Designing a minibinder against a BlaI/MecI/CopY family regulator

The target was a BlaI/MecI/CopY family transcriptional regulator from Actinomadura, possibly one domain of it. Its site spanned strands, adjoining loops and parts of helices, mixing hydrophobic side chains with charged ones.

Target sequence: MSRQQRRAPGELEAQIMTILQEAEDALGVSEVQAKLGGDLAYTTVQTILARMLTKGVLIRLPSGRGHVYAPVADPSGLAALRMREVLDQEPDRREVLSRFIGALSDKDGDILRDLLEPQ

The starting binder had 90 residues: MSEVERRFDEVGRAHEGKPGMTALVALLRYSAHTDEQLEVAIRLIEAAAAEDRAEARRLIRELERLVIGLRTPSGRKRKRLIEQAVFGRQ

Structure prediction before any mutation:
Amino acid sequence: MSRQQRRAPGELEAQIMTILQEAEDALGVSEVQAKLGGDLAYTTVQTILARMLTKGVLIRLPSGRGHVYAPVADPSGLAALRMREVLDQEPDRREVLSRFIGALSDKDGDILRDLLEPQ
Amino acid sequence: MSEVERRFDEVGRAHEGKPGMTALVALLRYSAHTDEQLEVAIRLIEAAAAEDRAEARRLIRELERLVIGLRTPSGRKRKRLIEQAVFGRQ
């Protein structure tokens, strides 16, 4: 059987988001189409990207005569925002940070120290 | 909402619809969170809108200094997107 089952609309958006998050650079419609396996028409992929753009989960940038697309926030950025939200919800910010730092592995502690160095 | 956050929203809306500017504003909203970071972000939007490339480049470097997330391996993609939004018109 060479044909796939038809995808639900939300499944396609999730697949496209994964593709865009994993890409090193912003991608054009043809590049997204190819990474989806090439079974979908160019205009179908374009319509889905436009819908995602209207929802505010993507950005669109000019590139040559067309456009490229990228997620508005990367997974690491979203994770960092969630961590900040947890911290901001707690009444004793200093105590939370102290306990978080105290629970770091030696490796993660070294990473944090390096990131906090000037320059 | 802080005063600098309000100013960011106003400056962003003022340049909505210009090539690359909608993308730049969205990227900066997710990158700049402290008042100091937002002040730099506001100035970057204004420099980009004025097509002041030297000032925009200086402000991107200042933002990178202030935002740890732009200096990480995953942050390199985000910084490239900001640069593309500011400089990469076609």
């Amino acid at each position: 059987m060479s044909r796939q089952q038809r995808r639900a609309p939300g499944e396609l958006e999730a697949q496209i988001m994964t593709i865009l998050q994993e890409a090193e650079d912003a991608l054009g419609v043809s590049e997204v189409q190819a990474k989806l396996g090439g079974d979908l028409a160019y205009t179908t992929v374009q319509t889905i990207l436009a819908r995602m753009l209207t929802k505010g989960v993507l950005i669109r940038l000019p590139s040559g005569r067309g456009h490229v697309y990228a997620p508005v926030a990367d997974p690491s950025g979203l994770a960092a925002l969630r961590m900040r939200e947890v911290l901001d919800q707690e009444p004793d910010r200093r105590e939370v940070l102290s306990r978080f730092i105290g629970a770091l592995s030696d490796k993660d502690g070294d990473i944090l120290r390096d990131l906090l160095e000037p320059q | 909402m802080s005063e600098v956050e309000r100013r960011f929203d106003e400056v962003g809306r003022a340049h909505e619809g210009k090539p690359g500017m909608t993308a730049l504003v969205a990227l900066l909203r997710y990158s700049a969170h402290t008042d100091e970071q937002l002040e730099v972000a506001i100035r970057l939007i204004e420099a980009a809108a004025a097509e002041d490339r030297a000032e925009a480049r200086r402000l991107i470097r200042e933002l990178e200094r202030l935002v740890i997330g732009l200096r990480t391996p995953s942050g390199r993609k985000r910084k490239r997107l900001i640069e593309q939004a500011v400089f990469g018109r076609q």

All structures were computed, and each effect came from comparing predicted interfaces, not from measurement. Every candidate was made from the best binder so far, called the parent sequence, and compared with it.

1. Changing leucine 27 to glutamate and serine 74 to alanine was predicted to destabilize the complex severely. Binder Leu27 had packed against target Ile59, while Ser74 only grazed target Asp74. No reliable pose emerged. A charge against a hydrophobic side chain was the likelier cause, though neither change was tested alone.

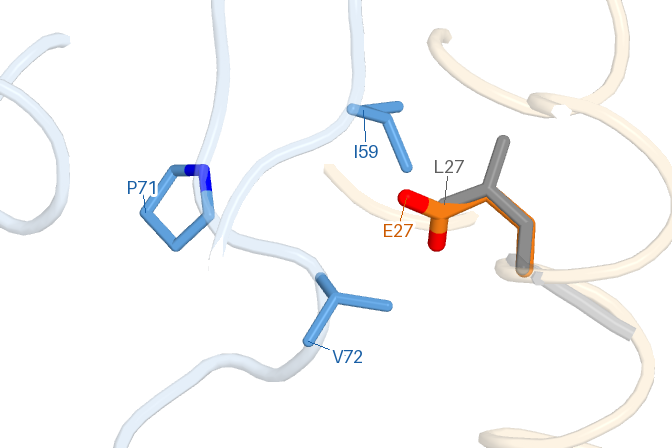
Leucine 27 to glutamate, overlaid on the parent's pose near target Ile59 and Val72, with the old side chain gray, the new one orange and target residues blue. Dashes in these pictures mark polar contacts in a single prediction; the text goes by what most predictions agree on, which may be fewer bonds.

2. Isoleucine 68 to valine, threonine 72 to methionine and glutamine 84 to lysine together gave a predicted loss. Binder positions 68 and 72 had no stable target contact before or after, and Lys84 lay against target Leu61 as glutamine had. A charge may have suited that leucine poorly, but the contacts gave no clear explanation.

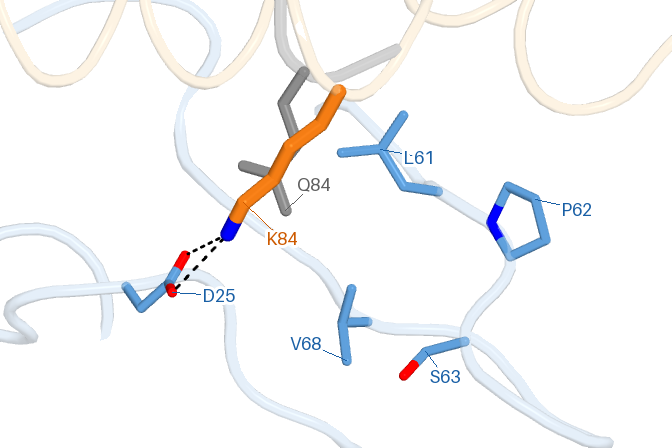
Glutamine 84 to lysine, with target Leu61, Pro62 and Ser63.

3. With alanine 23 changed to glycine and serine 74 to arginine, the candidate was expected to be a weaker binder. Binder Ala23 had nestled against target Ile59 and Leu61, which glycine only brushed. Arg74 made glancing contacts, and binder Arg89 picked up target Pro62. Losing the alanine's methyl group plausibly loosened the packing, and glycine also tends to weaken helices.

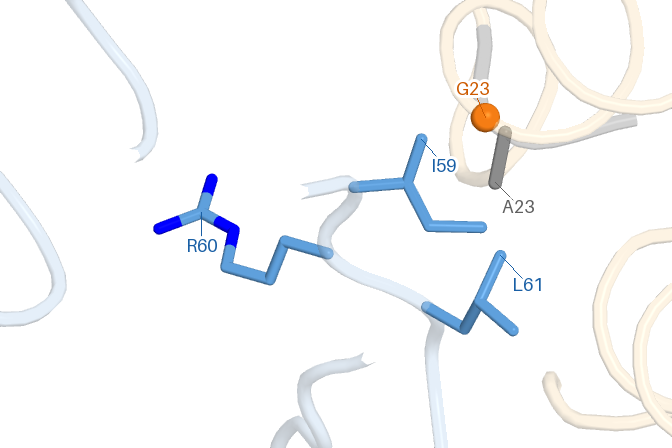
Alanine 23 to glycine, with target Ile59, Arg60 and Leu61.

4. Proline 19 to glutamate and arginine 78 to glutamine were predicted to stabilize the complex. Binder Pro19 had made no lasting contact, whereas Glu19 packed against target Arg60 and Pro62, formed a salt bridge with Arg60 and hydrogen-bonded to His67. Binder Gln78 kept arginine's hydrogen bond to the backbone of target Val72 and added packing on Ala73. Either could have helped, and both were carried into the new parent sequence.

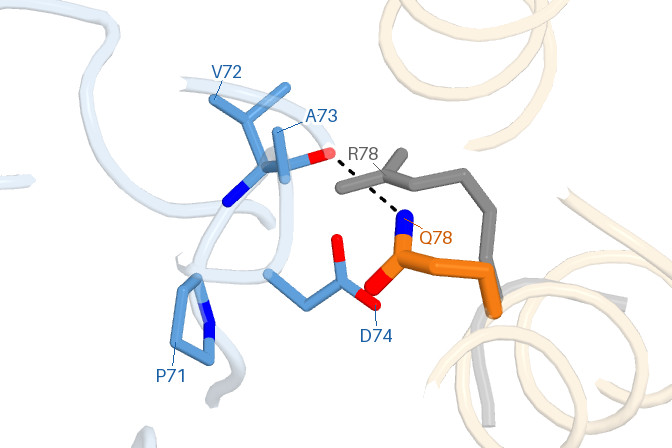
Arginine 78 to glutamine, with target Val72, Ala73 and Asp74.

5. Changing alanine 23 to aspartate, tyrosine 30 to phenylalanine and isoleucine 68 to threonine brought a large predicted loss. The model could not place the binder with confidence. Phenylalanine preserved the ring that had covered target Val72, Ala73, Leu78 and Leu81, and binder Ile68 had been peripheral. Suspicion therefore fell on Asp23, a charge where alanine had met target Ile59 and Leu61.

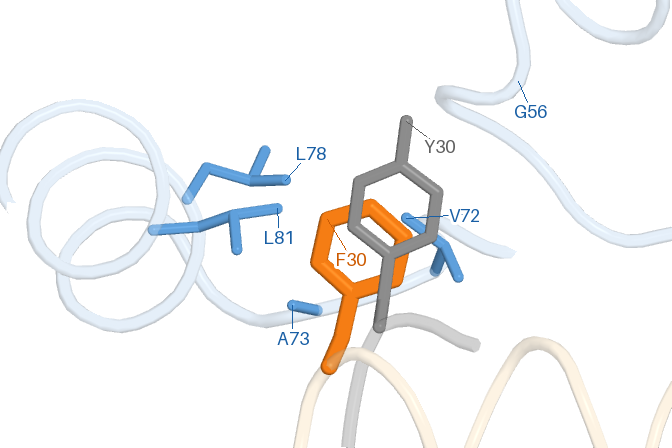
Tyrosine 30 to phenylalanine, with target Val72, Ala73, Leu78 and Leu81.

6. Lysine 18 to serine with tyrosine 30 to valine was predicted to be harmless. Binder position 18 stayed clear of the target. Val30 retained target Val72 and Leu81 but gave up Ala73 and Leu78, while binder Glu19 added packing on target His67. The aromatic ring appeared dispensable, but the parent sequence was kept.

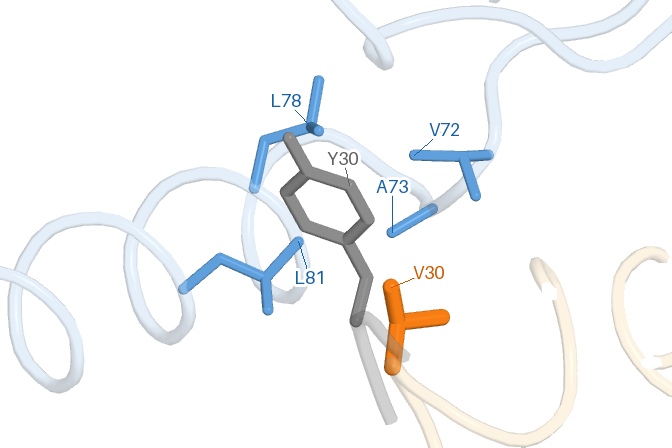
Tyrosine 30 to valine, with target Val72, Ala73, Leu78 and Leu81.

7. Tyrosine 30 to valine, paired with arginine 61 to aspartate, left predicted binding about the same. Binder Val30 reached target Val72, Ala73 and Leu81, missing only Leu78. The charge reversal at binder position 61 lay away from the interface, which probably explained its tolerance. Neither change was retained.

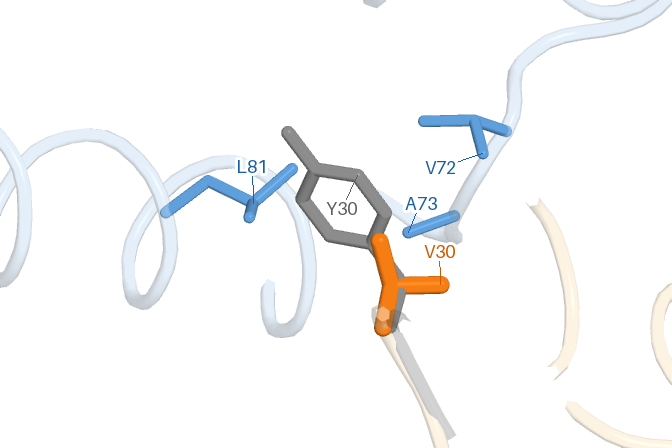
Tyrosine 30 to valine near target Val72, Ala73 and Leu81, with the old binder overlaid on the new pose.

8. The candidate changing alanine 26 to isoleucine and arginine 71 to methionine was predicted to bind worse. Binder Ile26 packed against target Ile59 and Val72, which alanine had only skimmed, and position 71 had no steady contact either way. The added packing did not explain the loss, although a branched side chain may have crowded the helix against the target.

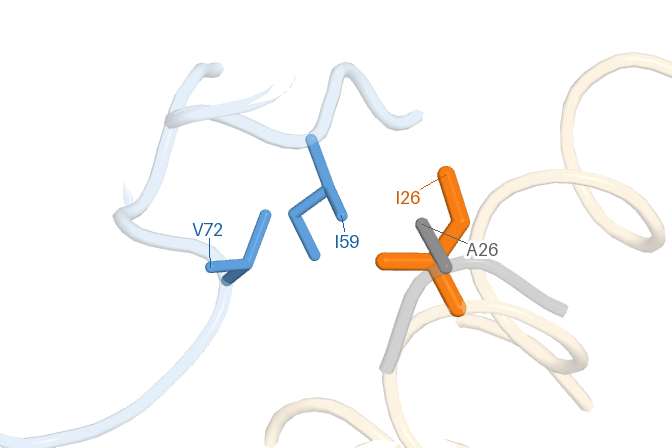
Alanine 26 to isoleucine, with target Ile59 and Val72.

9. Alanine 26 to phenylalanine and isoleucine 68 to tryptophan were predicted to be very harmful. Despite its size, binder Phe26 made only light contact with target Ile59 and Val72. Trp68 lost a faint contact with target Leu115, and binder His33 gained a hydrogen bond to target Arg84. These shifts hardly accounted for the result, but it again suggested little room at position 26.

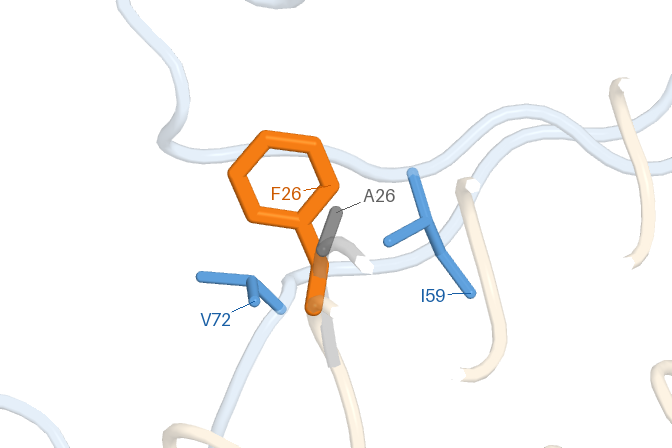
Alanine 26 to phenylalanine, with target Ile59 and Val72.

10. Changing glutamate 19 to threonine and tyrosine 30 to glutamine gave a steep predicted loss. No dependable pose remained. Threonine could not reproduce the salt bridge to target Arg60, and glutamine put a polar group by target Val72 and Leu81. Their separate contributions could not be told apart.

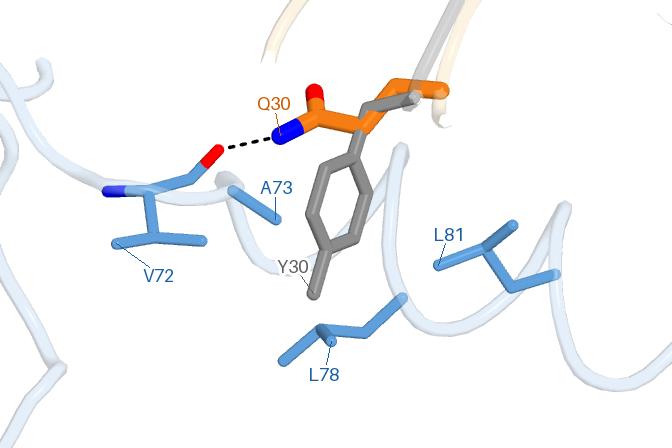
Tyrosine 30 to glutamine, with target Val72, Ala73, Leu78 and Leu81.

11. Leucine 27 to methionine and glutamine 84 to methionine were predicted to be neutral. Binder Met27 packed on target Ile59 as leucine had, and Met84 kept target Leu61 while adding Ser63. A flexible hydrophobic side chain seemed acceptable at both positions, though neither change was carried forward.

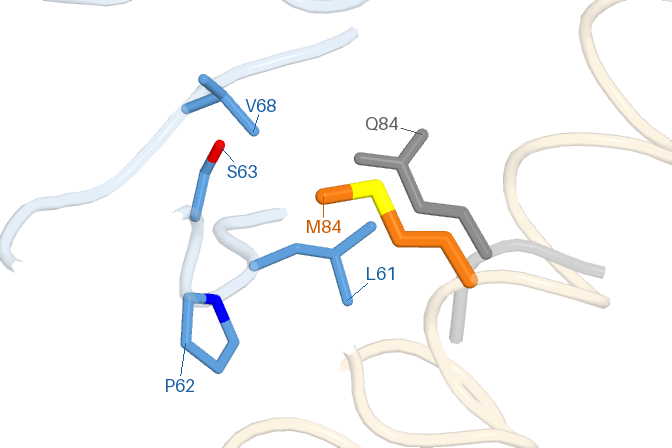
Glutamine 84 to methionine, with target Leu61, Pro62 and Ser63.

12. Alanine 23 to tryptophan, histidine 33 to aspartate and lysine 77 to isoleucine made a candidate expected to be a far weaker binder. Its placement was uncertain. Tryptophan was probably too large for alanine's spot on target Ile59 and Leu61, and isoleucine could not make lysine's hydrogen bonds to the backbone of target Leu20 and Ala23. Binder His33 had also packed on target Arg84, so all three changes were suspect.

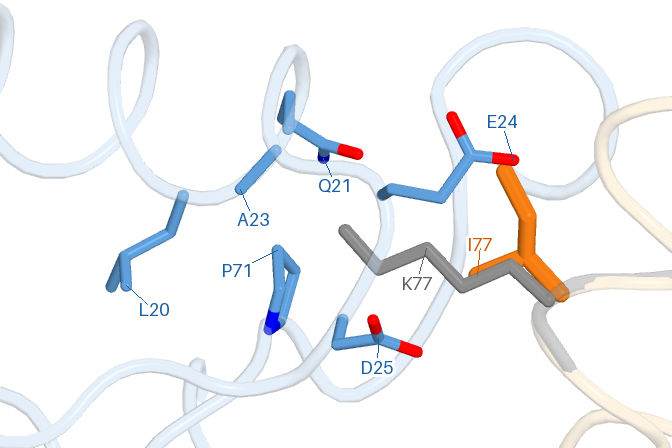
Lysine 77 to isoleucine, overlaid on the parent's pose near target Leu20, Ala23 and Glu24.

13. Changing glutamate 19 to valine, tyrosine 30 to asparagine and isoleucine 68 to proline made little predicted difference. Binder Val19 kept only target Pro62, Asn30 kept target Val72 and Ala73, and Pro68 had no steady contact. Thus neither the salt bridge nor a hydrophobic residue at 30 seemed essential, and polarity alone could not explain candidate 10. The parent sequence stayed.

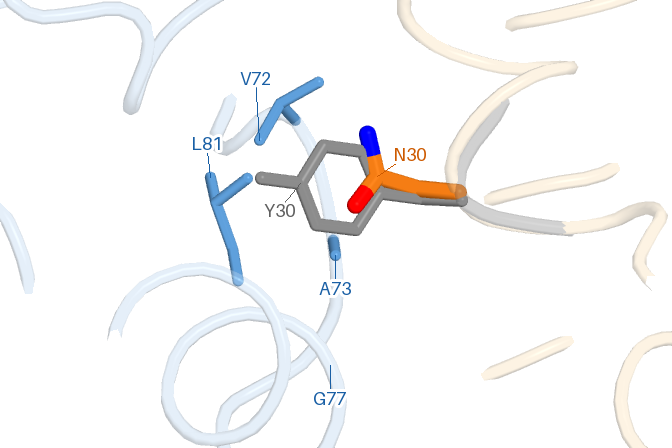
Tyrosine 30 to asparagine near target Val72, Ala73 and Leu81, with the old binder overlaid on the new pose.

14. Alanine 14 to arginine, methionine 21 to leucine and glutamine 78 back to arginine were predicted to be harmless. The first two positions lay off the interface. Binder Arg78 lost the packing on target Ala73 but kept the hydrogen bond to the Val72 backbone. This hinted that candidate 4 owed more to its change at position 19. None of the three was kept.

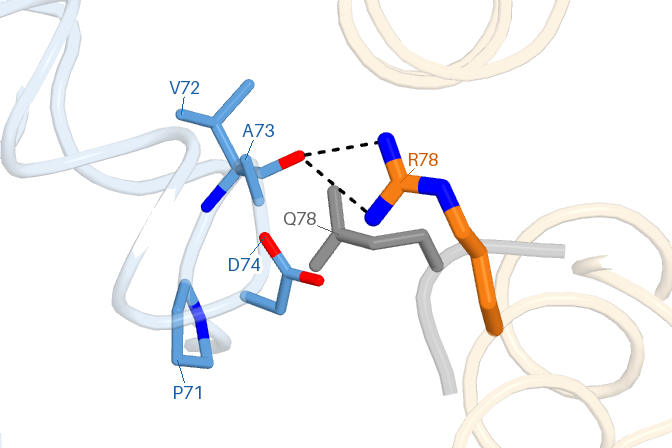
Glutamine 78 to arginine, with target Val72, Ala73 and Asp74.

15. Leucine 27 to aspartate, lysine 77 to tyrosine and arginine 80 to lysine were predicted to destabilize the complex greatly. No convincing pose was found. An acid again replaced the leucine facing target Ile59, and the lysine that bonded to the target backbone was gone. Binder Lys80 kept its charge but may not have matched arginine's hydrogen bond to the backbone of target Glu24 and salt bridge with Asp25.

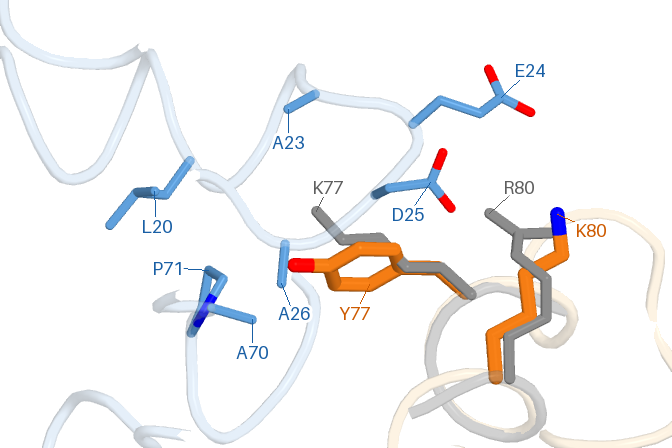
Lysine 77 to tyrosine and arginine 80 to lysine, overlaid on the parent's pose near target Leu20, Ala23, Glu24 and Asp25.

16. With histidine 33 changed to leucine and leucine 81 to tyrosine, the candidate was predicted to bind worse. Binder Leu33 largely withdrew from target Arg84, while Tyr81 added target Leu61 to Ile59 and Ala70. Binder Gln84 gained a hydrogen bond to the backbone of target Pro62. However, binder Glu19 lost its salt bridge, Ala23 its packing on target Leu61, and Lys77 its bond to target Leu20. The larger ring may have nudged the binder out of position.

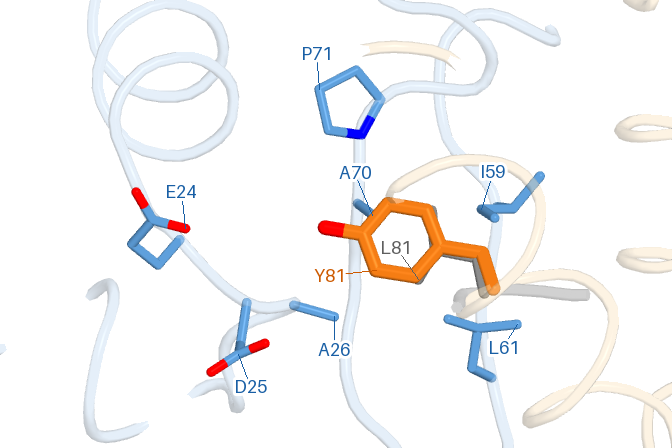
Leucine 81 to tyrosine, with target Ile59, Leu61 and Ala70.

17. A large predicted loss followed from changing tyrosine 30 to aspartate and lysine 77 to tyrosine. The binder had no trustworthy pose. Aspartate brought a charge to the hydrophobic patch around target Val72 and Leu81, and Tyr77 lacked the amino group that had bonded to the backbone of target Leu20 and Ala23. Either might have sufficed.

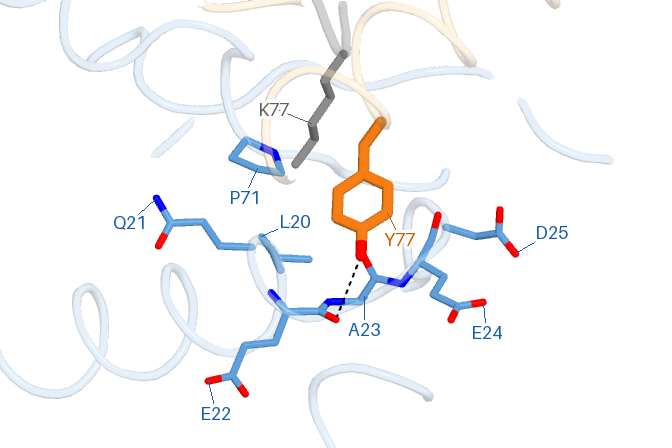
Lysine 77 to tyrosine, with target Leu20, Ala23 and Glu24.

18. Alanine 23 to valine and alanine 85 to serine were predicted to be highly harmful. The model settled on no firm pose. Binder Ala85 had only grazed target Leu61, whereas Ala23 had sat directly against target Ile59 and Leu61. Even valine may have been too bulky there, though the serine could not be excluded.

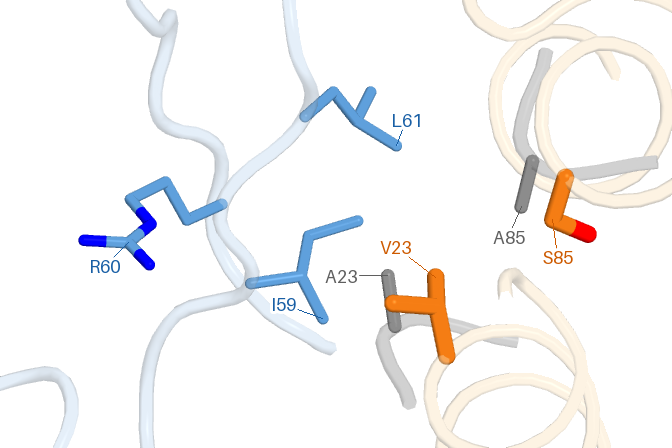
Alanine 23 to valine and alanine 85 to serine, with target Ile59, Arg60 and Leu61.

19. Tyrosine 30 to valine, isoleucine 68 to proline and glutamine 84 to alanine produced a predicted gain. Binder Val30 held target Val72, Ala73 and Leu81, and Pro68 made no steady contact. Ala84 eased off target Leu61, while binder Arg89 gained packing on target Val68. Since the first two changes had appeared in neutral candidates, the smaller residue at 84 may have let the binder's tail settle, but it was never tested alone. All three were kept.

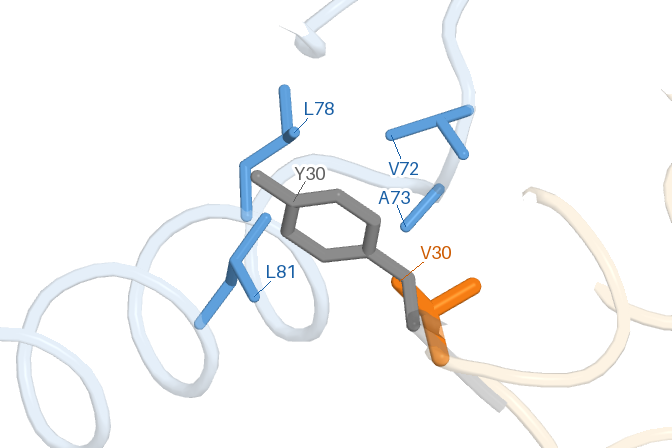
Tyrosine 30 to valine, with target Val72, Ala73, Leu78 and Leu81.

Candidate 19 was the best overall, with a confidently modelled interface, and was predicted to bind far better than the starting design. It carried Glu19, Val30, Pro68, Gln78 and Ala84.

Final sequence: MSEVERRFDEVGRAHEGKEGMTALVALLRVSAHTDEQLEVAIRLIEAAAAEDRAEARRLIRELERLVPGLRTPSGRKQKRLIEAAVFGRQ

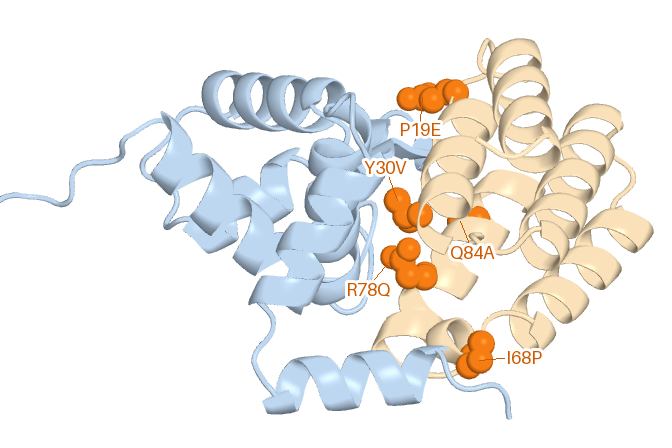
The final complex, with the target pale blue, the binder pale orange and side chains that differ from the start as orange spheres.

The predictions favored a close hydrophobic fit from the binder's second helix: alanine at 23 against target Ile59 and Leu61, alanine at 26, and leucine or methionine at 27 against target Ile59. Position 30 was more forgiving, with valine sufficient for target Val72, Ala73 and Leu81. Glutamate at 19 suited target Arg60 and His67, although valine was tolerated.

On the fifth helix, they favored keeping Lys77 for the backbone of target Leu20 and Ala23, glutamine or arginine at 78 for the backbone of target Val72, and Arg80 for target Glu24 and Asp25. Leucine suited position 81, against target Ala70, and alanine suited 84. At the edges of the final model, binder Glu5 paired with target Arg84, Ser74 bonded to target Asp74, and Arg89 met target Leu61, Ser63 and Val68.

Because changes always came in groups, the warnings remained inferences. The predictions favored avoiding any replacement of binder Ala23 or Lys77, extra bulk at 26 or 81, and acidic side chains at 27 or 30.